# Side-chain preferences at the interface of a minibinder and a DUF892 protein

The target was a DUF892 family protein from Alphaproteobacteria, or possibly one domain of it. Its site was a helical surface of leucines and aromatic residues bordered by charged side chains, which an 84-residue minibinder faced with helices 3 and 4 and the adjoining loops.

Target sequence: MTDLEDRLERFETLTAECELITQLATDSTKREFYLKLAEQCRQLAVDLRQEIATKADATKTAATKAAA

Starting binder sequence: SVSKKELKEALDFLKSTDPDSLSKKELKEAAKIVAEAVNEDDDDDPEFYKILKKLADLASDAIDSGDVPEAVRALIILLEALLQ

Here is the predicted structure of the unmutated complex.
Amino acid sequence: MTDLEDRLERFETLTAECELITQLATDSTKREFYLKLAEQCRQLAVDLRQEIATKADATKTAATKAAA
Amino acid sequence: SVSKKELKEALDFLKSTDPDSLSKKELKEAAKIVAEAVNEDDDDDPEFYKILKKLADLASDAIDSGDVPEAVRALIILLEALLQ
């Protein structure tokens, strides 16, 4: 597992943790705060997942060229 | 202790600086300010600081890996959360 894949998993776990805190929060200010934090972390995780997919395609293409 | 003014200055720096011109050293300096702020958890919400510490670790690891755009975004998230 690459460092980027490890960080993605940790961001996804953190996002899920913030979402759970949001669902359980009784204070509306605290709820809005954790919702915003979860959304920001989720967006970063989405972008990292796309970066991993792009890198995986590039590696596959480079390996194919080398084998040829 | 880290003041709100210092946090705002770090945030403005990261938002106003071209990521292509940021060095790993500058990112580590910003990350240190954030780390000091999250370790000042004399408050009623320890879960808040636990979440922020995890995010700070992620930012530090992104810096060490040289993933500047990821590190900048993570640090901005942290700084905005600390300034709320």

All structures and outcomes described here were computed, and none was tested experimentally. Each variant carried mutations in the best binder so far, termed the reference.

## The surface from target R7 to D47

Variant 1 changed E to L at position 70, R to H at 73 and I to T at 77, all in helix 4. E70 had contacted target R7, F11 and L48, forming a salt bridge with R7; R73 had met target L44 and D47, and I77 target Q40. Predicted target engagement was greatly reduced. H73 and T77 retained their partners, but L70 touched only target F11, and binder L58, A62 and D67 lost interactions with target R7. Removing an acid probably unsettled that arginine's surroundings, although no mutation was isolated.

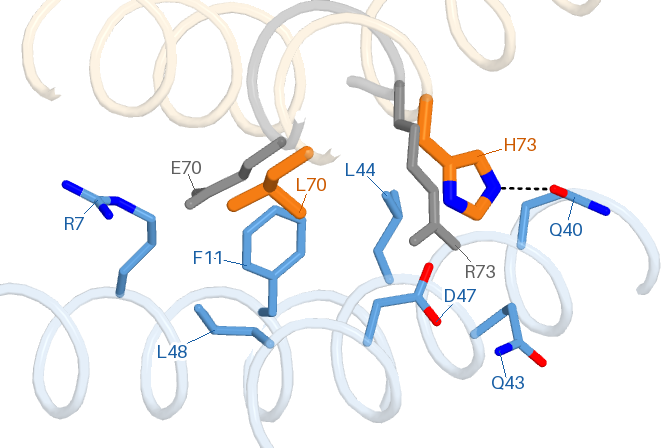
E to L at 70 and R to H at 73 near target R7, F11, L44 and D47, with old side chains gray, new ones orange and target residues blue. Each close-up shows one of several predicted models, with close polar atoms joined by dashes; the text goes by what most predictions agree on, which may be fewer bonds.

Variant 2 changed L to M at position 58 and S to Y at 65, in helix 3. L58 had rested against target R7, R10 and F11, while S65 hydrogen-bonded to R7. The complex was predicted to form far less readily. Y65 reached target D3 and lay against R7, but the hydrogen bond to R7 disappeared, as did its packing with binder positions 58 and 62. The bulky ring may have displaced a closer fit.

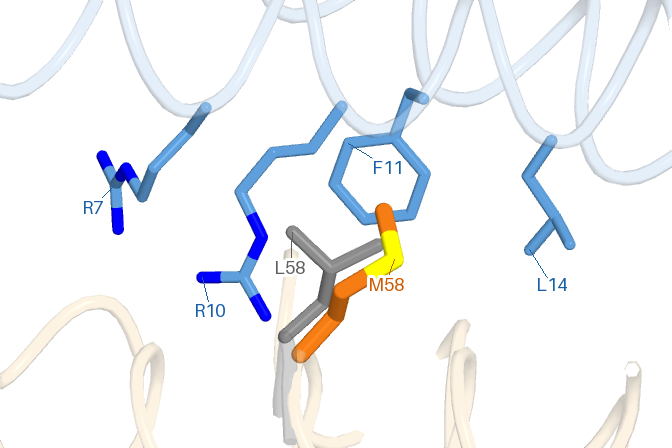
L to M at 58 beside target R7, R10, F11 and L14.

Variant 3 changed L to R at position 58, E to F at 70 and I to K at 77. The first two residues had shared target R7 and F11, and the third had touched target Q40. This binder was predicted to bind much more weakly than the reference and could not be placed reliably. Adding positive charge while removing an acid near the target's arginines plausibly caused repulsion.

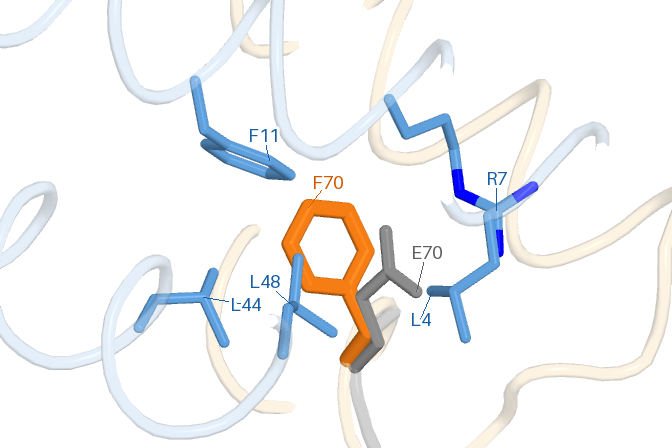
E to F at 70, overlaid on the reference pose, near target R7, F11 and L48.

Variant 4 changed E to N at position 70, a charged partner of target R7, and A to E at 81, which had lain against target F33. A large loss in affinity was predicted, with no dependable binding geometry. Either the missing salt bridge or a carboxylate beside an aromatic ring could have been responsible.

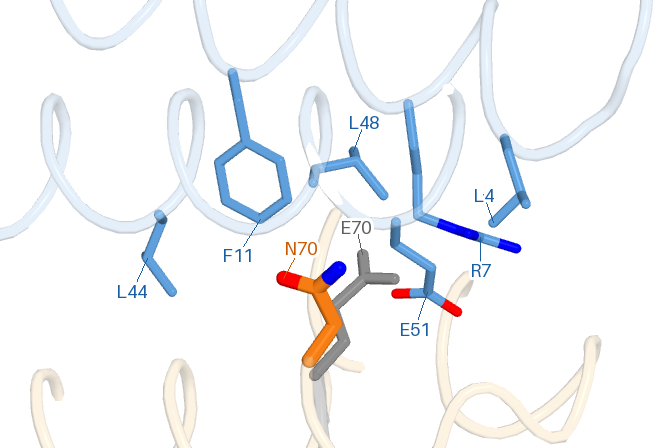
E to N at 70 among target R7, F11, L48 and E51.

Variant 5 changed L to T at position 58, previously against target R7, R10 and F11, and R to K at 73, previously paired with target D47. Computed engagement fell sharply, and the binder's placement was uncertain. Since lysine preserved the charge, the likelier cause was threonine, which offers less nonpolar surface than leucine and suits helices less well.

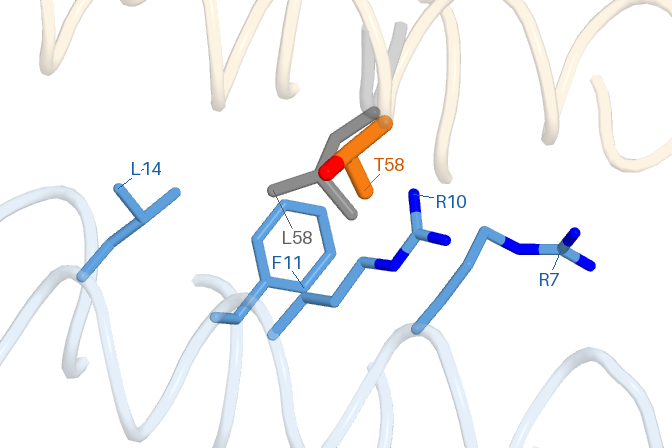
L to T at 58 facing target R7, R10, F11 and L14.

## The surface around target K30, Y34 and Q40

Variant 6 changed E to D at position 47, R to K at 73 and I to V at 77. Binder E47, in helix 3, had only grazed target I21 and Y34; R73 had engaged target L44 and D47, and I77 target Q40. The complex was predicted to form more readily, and this variant became the reference. Binder D47 settled against target I21 and formed a salt bridge with target K30, while K73 and V77 preserved the earlier contacts. The shorter acid may have positioned its charge better, but credit could not be assigned to one mutation.

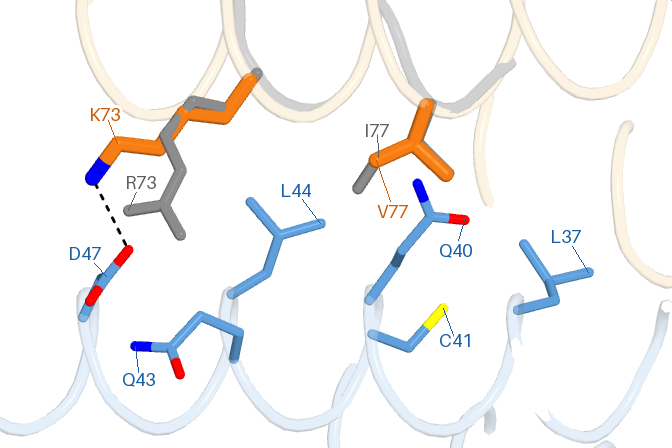
R to K at 73 and I to V at 77 opposite target Q40, L44 and D47.

Variant 7 changed D to L at position 45, D to Q at 67 and Q to F at 84, all in loops. D45 had paired with target K30 and hydrogen-bonded to Y34, D67 had paired with target R7, and Q84 had touched target F33. Predicted affinity dropped steeply, and no trustworthy arrangement emerged. Losing charge pairs at both ends of the interface was a plausible cause.

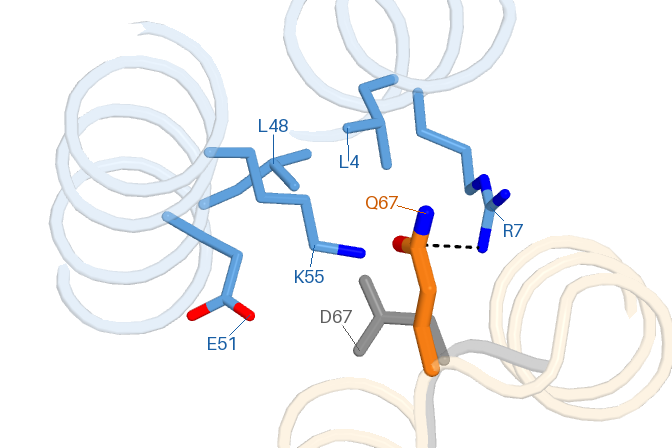
D to Q at 67 near target R7, E51 and K55.

Variant 8 changed A to G at position 37 and F to N at 48. A37, in helix 2, had no persistent target contact, whereas F48, in helix 3, had leaned on target F33 and made a backbone hydrogen bond to Y34. This binder was predicted to bind more strongly, and both mutations were carried forward. N48 kept the hydrogen bond but gave up F33, and binder I51 gained contact with target Y34. The smaller side chain may have let helix 3 settle differently, although the glycine could also have contributed.

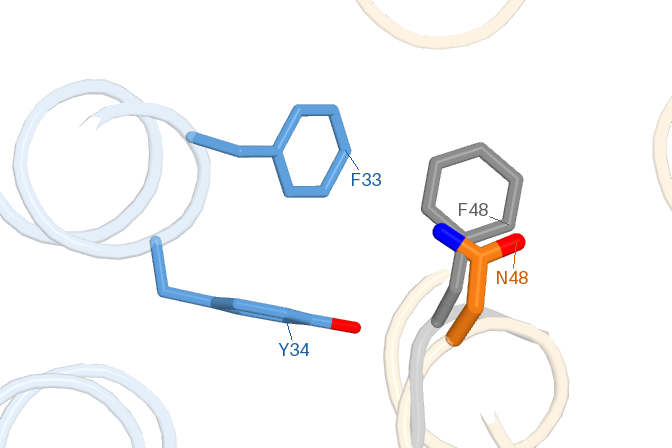
F to N at 48 beside target F33 and Y34.

Variant 9 changed N to F at position 48, whose backbone bonded to target Y34, and K to R at 53, which had no stable target partner. A loss in affinity was predicted. F48 regained target F33 and R53 remained unengaged, but binder D47 lost its salt bridge to target K30 and binder I51 left target Y34. Those interactions apparently outweighed the restored aromatic contact.

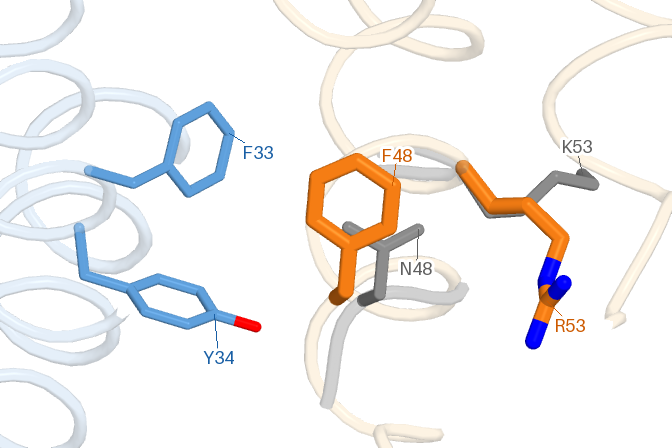
N to F at 48 and K to R at 53, shown with target F33 and Y34.

Variant 10 changed D to N at position 12, N to F at 48 and A to S at 81. D12, in helix 1, had made no lasting target contact; N48 had bonded to target Y34, and A81 had touched target F33. Modelled engagement was reduced. F48 and S81 both contacted F33, yet the links from binder D47 to target K30 and from binder I51 to target Y34 vanished again, suggesting the same cause.

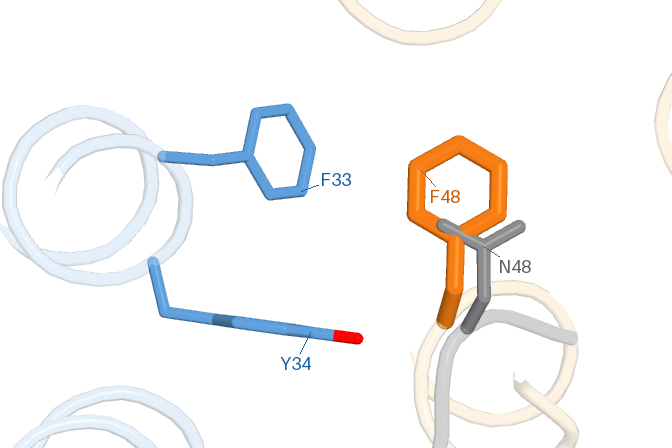
N to F at 48 next to target F33 and Y34.

Variant 11 changed N to F at position 48, the backbone partner of target Y34, and K to R at 50, which had brushed target E17. The complex was predicted to form about as readily, and the reference was retained. R50 formed a salt bridge with E17, F48 met target F33, and the neighboring contacts survived. The new charge pair may have offset a cost of phenylalanine, or that cost may have been small here.

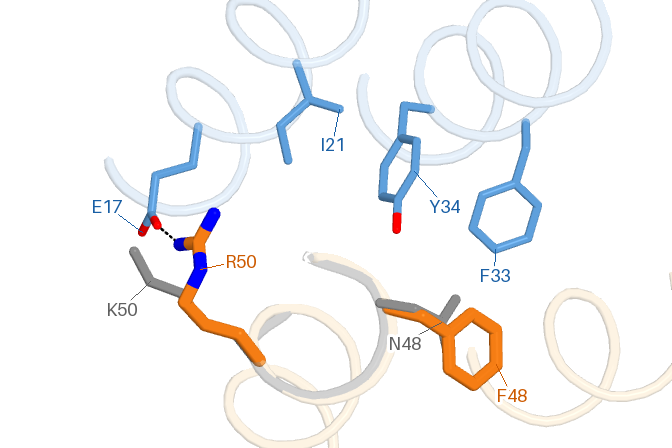
N to F at 48 and K to R at 50 with target E17, I21, F33 and Y34.

## The ends of the interface at target R7 and F33

Variant 12 changed L to P at position 58, A to W at 62 and D to Y at 67. All three original residues had contacted target R7. This binder was expected to bind far more weakly, and its position on the target was unresolved. Proline probably disrupted helix 3, while the large rings may have crowded the arginine.

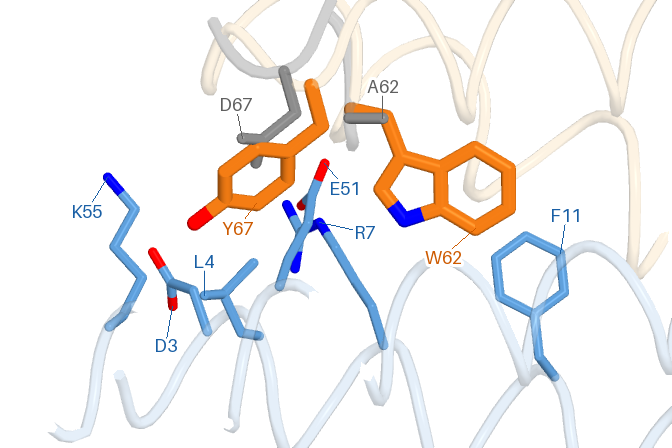
D to Y at 67 and A to W at 62 near target D3, R7, F11 and E51.

Variant 13 changed N to F at position 48 and D to N at 67. N48 had bonded to target Y34, and D67 had paired with target R7 while lying near the like-charged target E51. Predicted affinity was roughly at parity, so neither mutation was kept. F48 recovered target F33, and N67 hydrogen-bonded to E51. Relief of repulsion may have balanced the lost salt bridge.

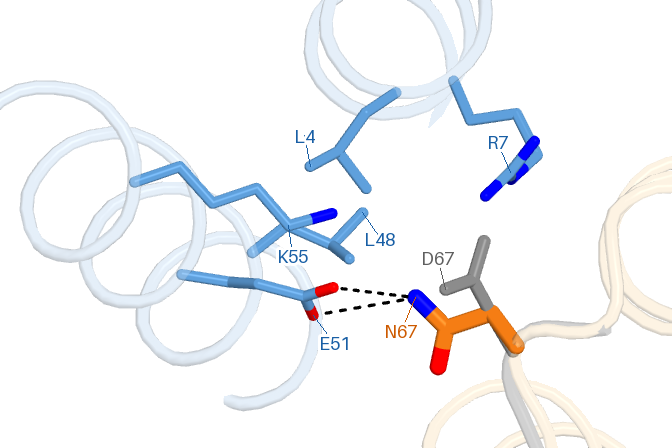
D to N at 67 beside target R7, E51 and K55.

Variant 14 changed L to W at position 58, D to T at 67 and Q to M at 84. L58 had covered target R7, R10 and F11, D67 had paired with R7, and Q84 had met target F33. Predicted engagement was greatly reduced. W58 reached target F11, L48 and the R7 backbone, T67 hydrogen-bonded to R7, and M84 added target K36. However, binder A62 and E70 lost hold of R7, leaving it without its salt bridges to the binder. Tryptophan may have forced this cluster apart.

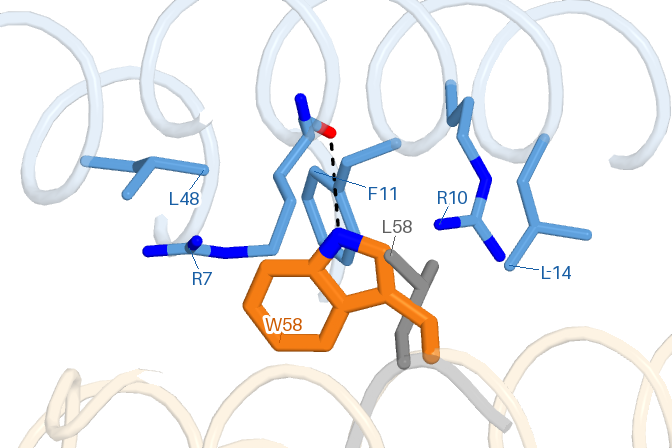
L to W at 58 among target R7, R10, F11 and L48.

Variant 15 changed D to I at position 57, in marginal contact with target R10, and Q to R at 84, against target F33. The complex was predicted to form about as readily, leaving the reference unchanged. I57 still only skimmed R10, and R84 stayed on F33, suggesting that these peripheral positions tolerated different chemistry.

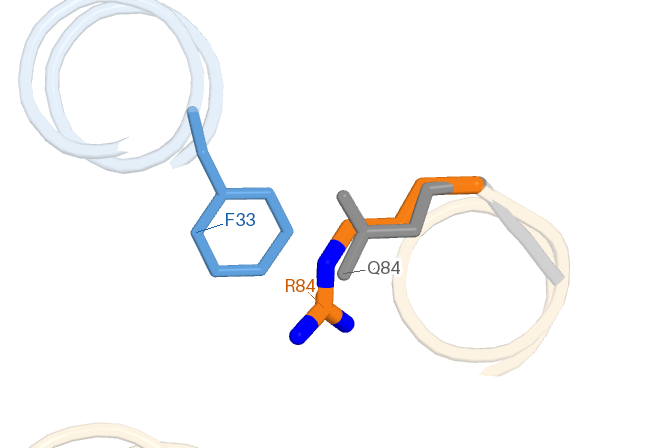
Q to R at 84 beside target F33.

Variant 16 changed D to Y at position 67, E to N at 70 and A to L at 74. Both acids had formed salt bridges with target R7 near target E51, and A74 had lightly touched target L44. This binder was predicted to bind much more weakly, with no reliable model of its contacts. Neutralizing both partners of R7 was a likely cause, though the larger L74 might also have interfered.

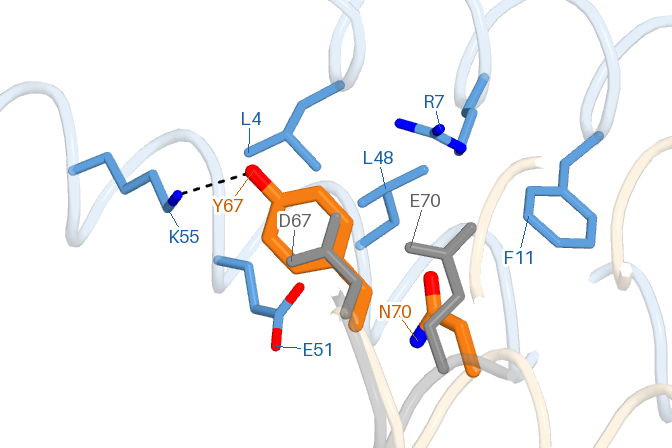
D to Y at 67 and E to N at 70 near target R7, F11, L48 and E51.

## The interface as a whole

The best design was variant 8, predicted to be far better than the starting binder. It combined A to G at position 37, E to D at 47, F to N at 48, R to K at 73 and I to V at 77.

Final binder sequence: SVSKKELKEALDFLKSTDPDSLSKKELKEAAKIVAEGVNEDDDDDPDNYKILKKLADLASDAIDSGDVPEAVKALIVLLEALLQ

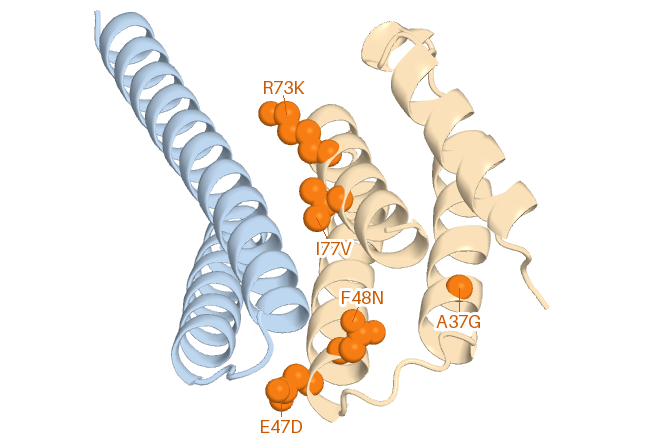
The final complex, with the target pale blue, the binder pale orange and side chains that differ from the start as orange spheres.

The predictions favored a nonpolar ridge of binder I51, L55 and L58 along target F11, L14 and I21. Around target R7, they favored leucine at binder position 58, small residues at 62 and 65, and glutamate at 70. Every variant replacing L58 or E70 fared far worse, although always with other mutations present. Asparagine at 67 was tolerated in one combination.

Near target K30 and Y34, the preferred binder had aspartates at 45 and 47 and asparagine at 48, where restoring phenylalanine never produced a better variant. On helix 4, it placed lysine at 73 opposite target D47, valine at 77 against target Q40 and alanine at 81 against target F33. Binder K54, D61 and E80 supplied polar contacts to target E17, R10 and Q40, respectively, but were never varied. Above all, the predictions argued against crowding target R7, stripping away its acidic partners or trading established charge pairs for extra bulk.